# Substitutions in a minibinder against a Rhodobacterales DUF3421 protein

The starting design was a helical minibinder of 74 residues, lying across loops and short strand segments of a DUF3421 domain-containing protein from Rhodobacterales. All structures and binding effects described here were computed, and none was measured.

Target sequence: MMTMTVAAAALLLAPLGADLARAPEVRATPMIRVQAGPDWRMASGGYVPDGAIAQGQENNGEFLYVCAAEAFNGRHVGKVRPGFDGCHYGYGGQEYSTQSYEVMVNNPGYWQQPEYPGAIPNNAFQLGYEADMTPLFLCLAPHNGGYQPGKIGPRTGGCNIGYGGRELTLYDYQVYVY

Starting binder sequence: MSKFDDYPNLTEKQKALLDKLLEKVEENPDDDPEDIEKAAGVLYNAFLNGDSPEEAEKQVKKIMKERLEYKKSQ

Modelled complex:
């Protein structure tokens, strides 16, 4: 990557041998990288757009897709598959369905284990927010023989999924990072 | 003021109960705000899932201990 640096656009052009006897010099610090999040497509009523990326799975093998929905004055991350009536997520101890939502349609990130229960890696993609703009991130947790997409943030404790009509907090999970 | 003012679906009586439980598991009130917020989240969710106060307290203490041990190893 040209991560150094435009100033160091000369990164690849500088003669290697020219610097062998020189005193160290201060190099420009690479710019802090701002990673664009995944791409989203609008959907409703349980529809899963072509190109959606499966990130989870029910215990019977049906794939679960990541969605995000505006609700409760925030944006909540959850799951959808054919047969659902909307994007499902946890909130306030319950599982909710929101009929209009967006579905993640590419996979620019990776799954990373937290360093300790409840931790959120510094490089997690922010994909949602609470009503007060507190960030929400995407997590994935094993549950009842499947892998469930959910949300994690400062107030969730761990990975929160909507499941069986309830909001559950799980402490064995991965977080979606870049 | 309650640590649980931003947590949905709680009565004032429930917030008071959760504040007391949180105080029991926090030994250092000047601890990292992120740790305090995670402890509150664990208590809130355990409460809404019907755990007894003893079960919720035990789970919070376990999680906070693991976080503290990780931080000490830095």
């Amino acid at each position: 990557m040209m991560t150094m640096t435009v100033a160091a656009a000369a990164l690849l052009l500088a003669p290697l041998g020219a610097d062998l006897a020189r005193a160290p010099e201060v190099r420009a610090t690479p710019m802090i990288r701002v990673q664009a999040g995944p791409d989203w497509r609008m959907a409703s009523g349980g529809y899963v757009p072509d190109g959606a990326i499966a990130q989870g799975q029910e215990n019977n093998g049906e794939f679960l897709y990541v969605c995000a929905a505006e609700a409760f004055n925030g944006r909540h991350v959850g799951k959808v598959r054919p047969g659902f009536d909307g994007c499902h997520y946890g909130y306030g101890g319950q599982e909710y369905s929101t009929q209009s939502y967006e579905v993640m349609v590419n996979n620019p990130g990776y799954w990373q284990q937290p360093e300790y229960p409840g931790a959120i890696p510094n490089n997690a993609f922010q994909l949602g927010y609470e009503a007060d703009m507190t960030p929400l991130f995407l997590c994935l947790a094993p549950h009842n023989g499947g892998y469930q997409p959910g949300k994690i943030g400062p107030r969730t404790g761990g990975c929160n999924i909507g499941y069986g009509g309830r909001e559950l907090t799980l402490y064995d999970y991965q977080v979606y990072v870049y | 003021m309650s640590k649980f003012d931003d947590y949905p679906n709680l009565t004032e009586k429930q917030k008071a109960l959760l504040d007391k439980l949180l105080e029991k598991v926090e030994e250092n009130p000047d601890d990292d705000p992120e740790d305090i917020e995670k402890a509150a989240g664990v208590l809130y969710n355990a409460f809404l899932n019907g755990d007894s106060p003893e079960e919720a307290e035990k789970q919070v203490k376990k999680i906070m201990k693991e976080r503290l041990e990780y931080k000490k190893s830095q």

An early binder loop placed Asp6 and Tyr7 against target Arg155, Pro8 against target Tyr91, and Asn9 within hydrogen-bonding reach of the target's Gly92 backbone. Helix 2 ran along the target's Pro154 to Gly157 loop and on to its Arg166 and Thr169, with which binder Asn49 and Asn45, respectively, formed hydrogen bonds. Helix 3 covered target Glu115, Tyr116, Pro117 and Tyr171.

Each variant was built on the best design so far, called the baseline, and compared with it.

## E66A

Introducing E66A into the binder increased its predicted affinity for the target. Glu66, in helix 3, had packed against target Pro117, whereas alanine only grazed Pro117 and Tyr116. A proline ring offers a carboxylate no hydrogen bond, so removing the charge may have helped the helix settle.

Elsewhere, binder Asp6 formed a salt bridge with target Arg155, Asn45 bonded to that arginine's backbone, and Lys38 switched a backbone hydrogen bond from target Gly153 to Gly157. E66A entered the baseline.

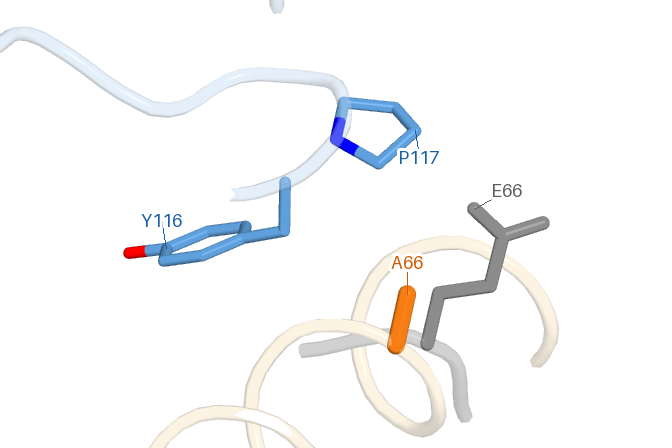
E66A beside target Tyr116 and Pro117, with the old side chain in gray, the new one in orange and target residues in blue. In every panel, a dashed line is a polar contact in that particular model; only those that persist from model to model count as bonds in the text.

## K38Q, G41T and N45S

After K38Q, G41T and N45S, the binder showed a large loss in predicted affinity. No reliable pose emerged, so only the old contacts in helix 2 offered clues. Lys38 had bonded to the backbones of target Gly118 and Gly157, and Gly41 had just brushed the target's Arg155 to Gly157 stretch. Asn45 had bonded to target Asn160, Thr169 and the backbones of Arg155 and Thr156.

Serine may have been too short for that network, and threonine may have crowded the space left by glycine. The effects could not be separated, and all three substitutions were dropped.

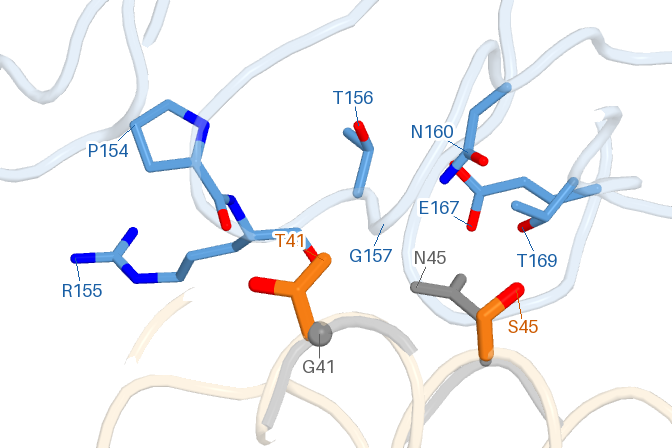
N45S and G41T laid onto the earlier design's pose, with target Pro154 to Gly157, Asn160, Glu167 and Thr169.

## K38I and R67K

The prediction for K38I with R67K put affinity above the baseline. Isoleucine gave up the backbone hydrogen bonds of binder Lys38 and packed against target Gly118. In helix 3, Lys67 kept the arginine's packing on target Tyr116 but not its hydrogen bond, while binder Glu34 gained a bond to that tyrosine. Binder Tyr7 also bonded to the backbone of target Arg155, and Asp6 went from a salt bridge to simple packing there.

Glycine leaves a flat surface that a nonpolar side chain can cover, which may have suited isoleucine, although neither substitution was tested alone. Both were carried forward.

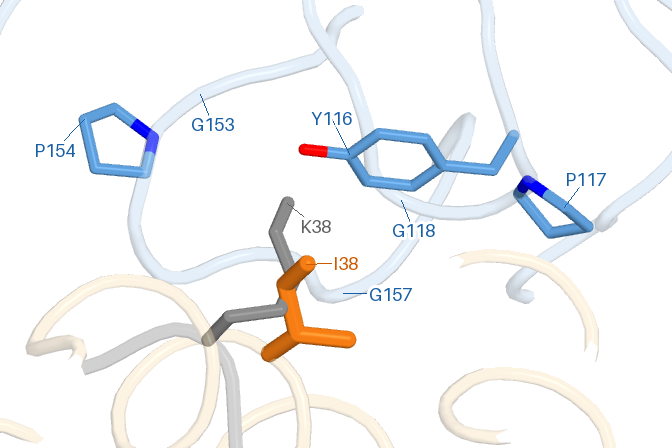
K38I among target Tyr116, Pro117, Gly118, Gly153, Pro154 and Gly157.

## D6S and E34K

Relative to the baseline, D6S with E34K was predicted to bind worse. Serine in the binder's early loop still packed against target Arg155, though without a negative charge to complement it. In helix 2, Glu34 had both packed on and bonded to target Tyr116, which lysine hardly reached. Losing either carboxylate could have mattered, and the baseline stayed as it was.

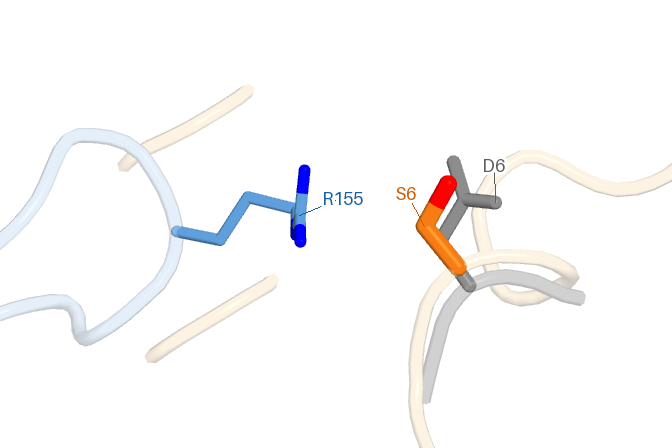
D6S next to target Arg155.

## Y7F and N49A

The computed outcome of Y7F with N49A was strongly negative for binding. Phenylalanine kept the binder loop packed on target Arg155, but the hydrogen bond to its backbone disappeared. Binder Asn49, in helix 2, had bonded to target Arg166 and the Glu167 backbone, while alanine managed only a bond to Arg166 through its own main chain.

Both substitutions removed a polar group, so lost hydrogen bonding was a plausible cause. Neither was kept.

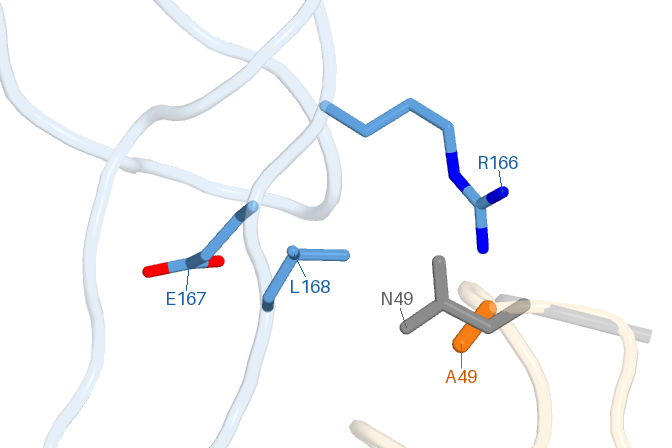
N49A beside target Arg166, Glu167 and Leu168.

## N9Y, V42E and L48T

Introducing N9Y, V42E and L48T sharply decreased the predicted affinity. The variant had no dependable placement on the target. Previously, binder Asn9 had bonded to the backbone of target Gly92, while in helix 2 Val42 had packed on target Gly157 and Tyr171, and Leu48 on target Gly93.

Tyrosine was probably a poor match for a close backbone bond, glutamate brought charge to a nonpolar contact, and threonine offered less greasy surface than leucine. Any of these could have been responsible, and the set was discarded.

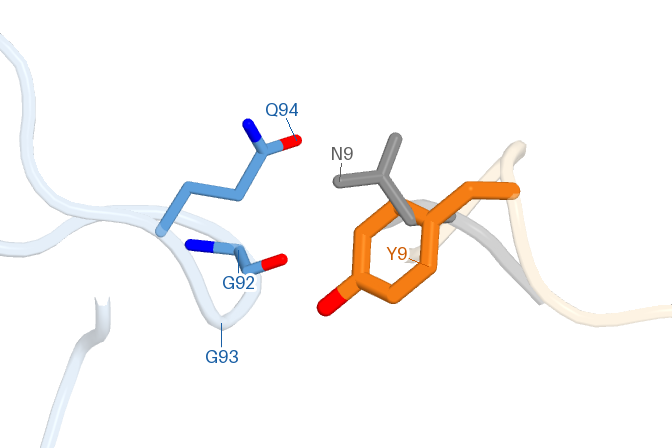
N9Y laid onto the earlier design's pose, near target Gly92, Gly93 and Gln94.

## D31F

After D31F, predicted affinity fell far below the baseline. Neither aspartate nor phenylalanine at this binder loop position made steady contact with the target, so direct contacts did not explain the result. At a distance, binder Asp6 lost its packing on target Arg155, and Tyr7 and Glu34 lost their hydrogen bonds to target Arg155 and Tyr116, hinting at a shifted pose. The variant was set aside.

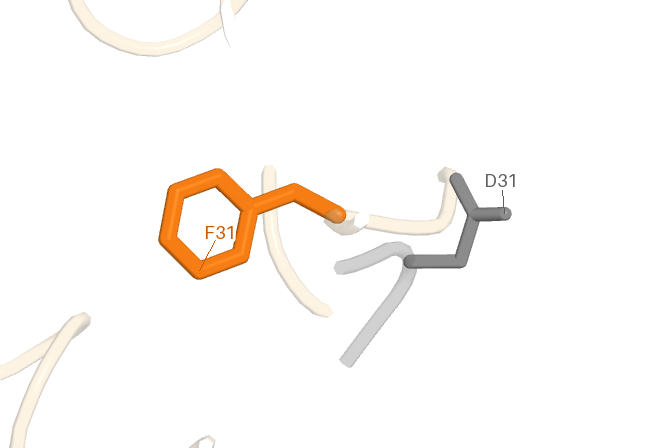
D31F, with no target residue close enough to be drawn.

## D6G

For D6G, the affinity prediction pointed down. Binder Asp6 had packed on target Arg155, and glycine made only glancing contact. Together with the earlier serine variant, this suggested that aspartate was useful in this baseline, perhaps through its charge, though glycine may also have loosened the loop. Asp6 stayed.

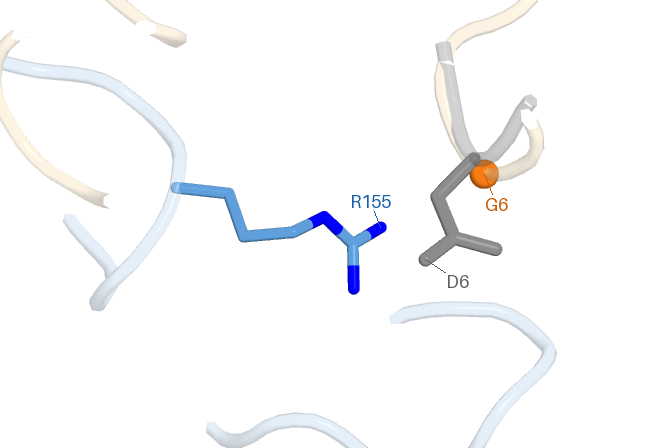
D6G next to target Arg155.

## D31F, L48I and V60A

Relative to the baseline, D31F with L48I and V60A was predicted to bind better. Only position 48 touched the target steadily: leucine had packed on target Gly93, and isoleucine covered both Gly92 and Gly93. Phe31 in the loop and Ala60 in helix 3, like their predecessors, had no lasting target contact.

Helix 2 also engaged differently. Ile38 packed on target Arg155, Val42 formed a backbone-to-backbone hydrogen bond with it, and Asn45 packed on target Thr156. Binder Asp6 and Tyr7, meanwhile, let go of Arg155.

Since D31F alone had fared badly, L48I, V60A or an interaction among the three probably accounted for the gain. All three joined the baseline.

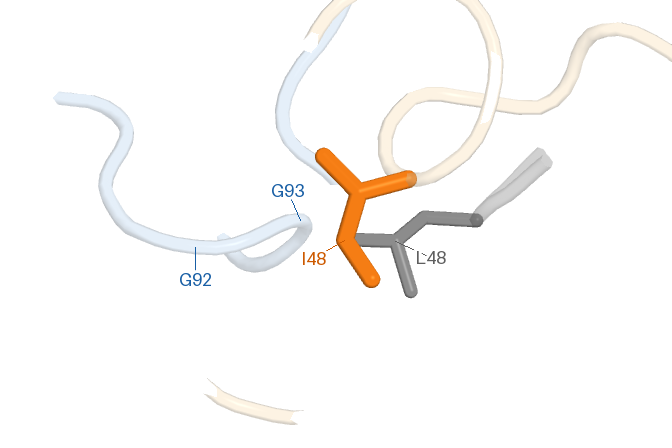
L48I against target Gly92 and Gly93.

## A66V

The computed outcome of A66V was a large setback for binding. Valine in helix 3 packed on target Pro117, as alanine had, but the three helix 2 contacts just gained with target Arg155 and Thr156 vanished. Binder Asp6 and Tyr7 returned to Arg155, with Asp6 close to the like charge of target Asp132.

Alanine had now outperformed both glutamate and valine, which suggested that size mattered here and that removing charge was not the whole story. Valine's lower helix propensity may also have contributed. Ala66 was retained.

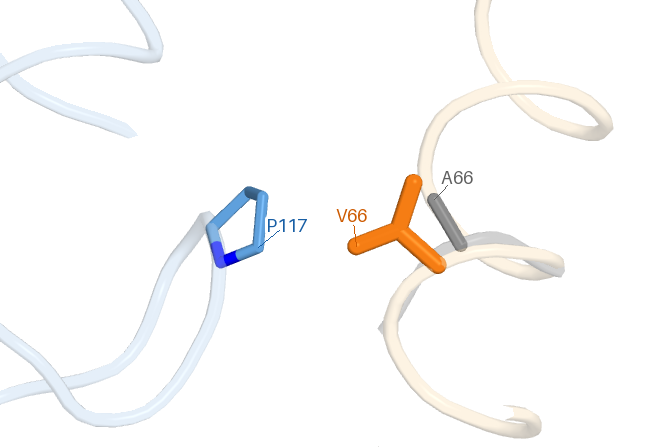
A66V at target Pro117, with the old binder laid onto the new pose.

## A46L and N49D

Introducing A46L and N49D into helix 2 greatly reduced the predicted affinity. No trustworthy pose was found. Binder Ala46 had only skimmed target Tyr171, so leucine may not have had room. Binder Asn49 had bonded to target Glu167 and Thr169 and packed on Glu167 and Leu168. Aspartate has nearly the same shape, but lacks the amide donor and would have put a negative charge near Glu167. Neither substitution was adopted.

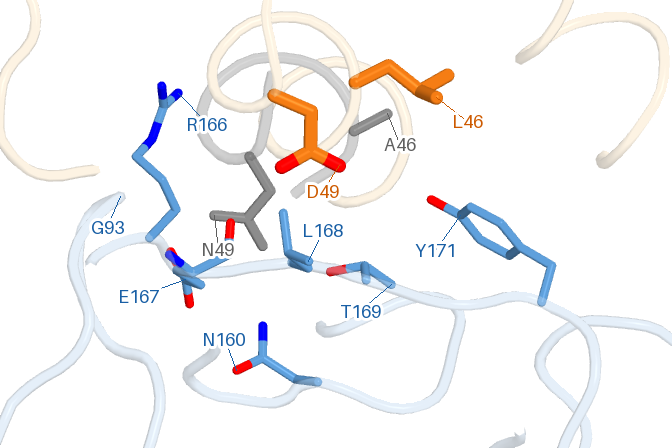
N49D and A46L with target Gly93, Asn160, Arg166 to Thr169 and Tyr171.

## P8R

After P8R, the binder showed a steep drop in predicted affinity. Binder Pro8 had packed against target Tyr91, and the arginine variant could not be placed with confidence. Proline both sits well on an aromatic ring and stiffens a loop, so it may also have positioned its neighbor Asn9 for the bond to target Gly92. This single substitution gave direct evidence for keeping Pro8.

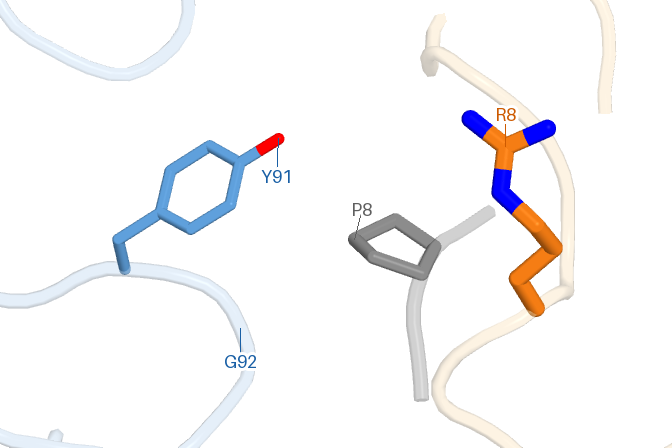
P8R laid onto the earlier design's pose, beside target Tyr91 and Gly92.

## N9Q, I48T and N49K

The prediction for N9Q, I48T and N49K put affinity far beneath the baseline. The pose was again too uncertain to read. Binder Asn9 and Ile48 had shared the target's glycine pair, one bonding to Gly92 and the other covering Gly92 and Gly93, while Asn49 had bonded to target Glu167 and Thr169.

Glutamine and lysine may have overshot partners within asparagine's reach, and threonine would have made the cover more polar. Even a positive charge near target Glu167 did not rescue the combination, which was dropped.

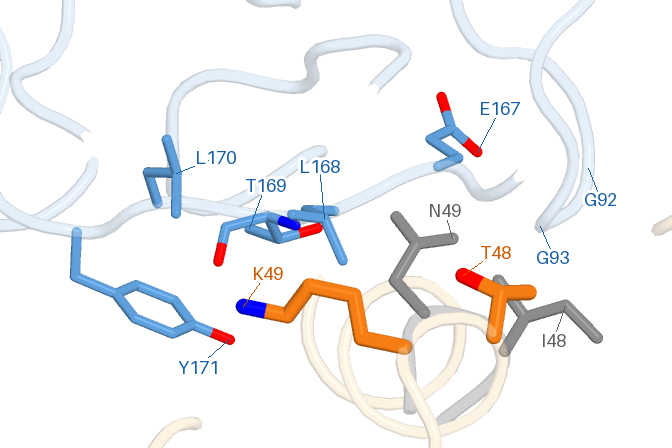
N49K and I48T laid onto the earlier design's pose, with target Gly92, Gly93 and Glu167 to Tyr171.

## E37V, I48A and N49G

Relative to the baseline, E37V with I48A and N49G was predicted to bind much worse. In helix 2, valine packed on target Arg155, which Glu37 had only grazed, but neighboring Ile38 lost that contact. Ala48 scarcely reached target Gly92 and Gly93. Gly49 gave up the bonds to target Glu167 and Thr169, leaving a main-chain bond to Arg166.

Stripping two adjacent interface side chains probably outweighed any new packing, and the baseline was unchanged.

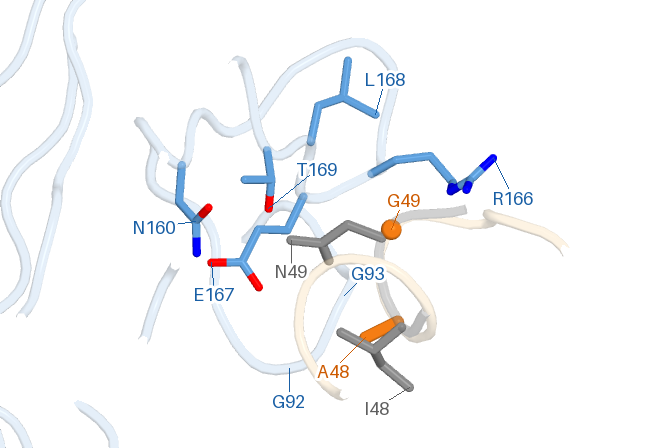
N49G and I48A with target Gly92, Gly93, Asn160 and Arg166 to Thr169.

## E37N, N45G and Q59E

The computed outcome of E37N, N45G and Q59E was heavily unfavorable for binding. Binder position 37 stayed marginal, brushing target Pro154 instead of Arg155, and Glu59 in helix 3 packed on target Tyr171 as glutamine had. Gly45 lost the asparagine's packing on target Thr156 and its bond to Asn160, and merely skimmed Thr169 and Tyr171. Binder Ile38 and Val42 also lost their hold on target Arg155.

N45G was the likeliest cause, since glycine removed those contacts and tends to destabilize helices, but it was not isolated. None of the three was kept.

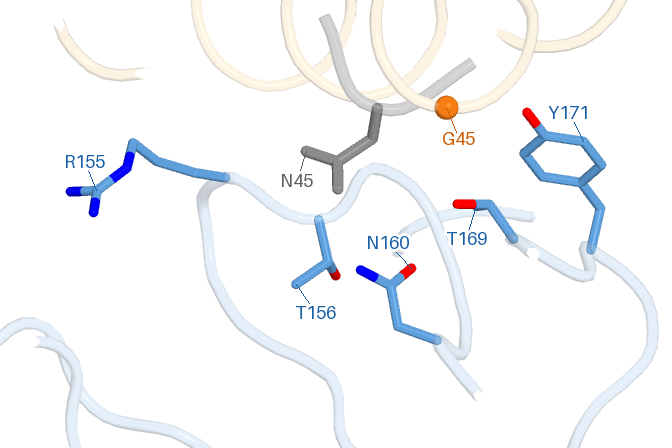
N45G among target Arg155, Thr156, Asn160, Thr169 and Tyr171.

## The final design and what the target wants

The best design carried D31F, K38I, L48I, V60A, E66A and R67K. It was predicted to bind far better than the starting design, with a confidently modelled interface.

Final binder sequence: MSKFDDYPNLTEKQKALLDKLLEKVEENPDFDPEDIEIAAGVLYNAFINGDSPEEAEKQAKKIMKAKLEYKKSQ

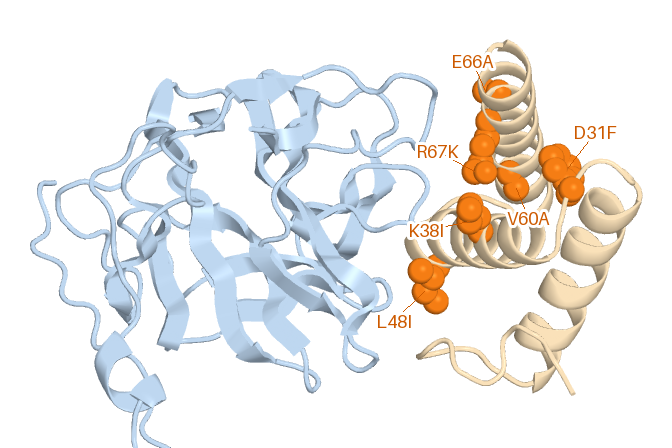
The final complex, with the target in pale blue, the binder in pale orange and side chains that differ from the start as orange spheres.

The predictions favored short amides at three binder positions: Asn9 for the target's Gly92 backbone, Asn45 for target Asn160, and Asn49 for target Glu167 and Thr169. Every variant replacing one of them fared much worse, although each carried other substitutions too.

Around those bonds, they favored compact nonpolar packing, with Pro8 on target Tyr91, Ile48 over target Gly92 and Gly93, and Ile38 on target Arg155, whose backbone bonded to that of binder Val42. Helix 3 completed the interface with Gln59 and Ile63 on target Tyr171, Ile63 and a small Ala66 on target Pro117, and Lys67 and Tyr70 on target Tyr116.

The clearest things to avoid were arginine at binder position 8 and glutamate or valine at 66. Combined variants also argued against threonine or alanine at 48. Phe31 was favored only alongside Ile48 and Ala60, so the predictions gave no support for introducing it alone.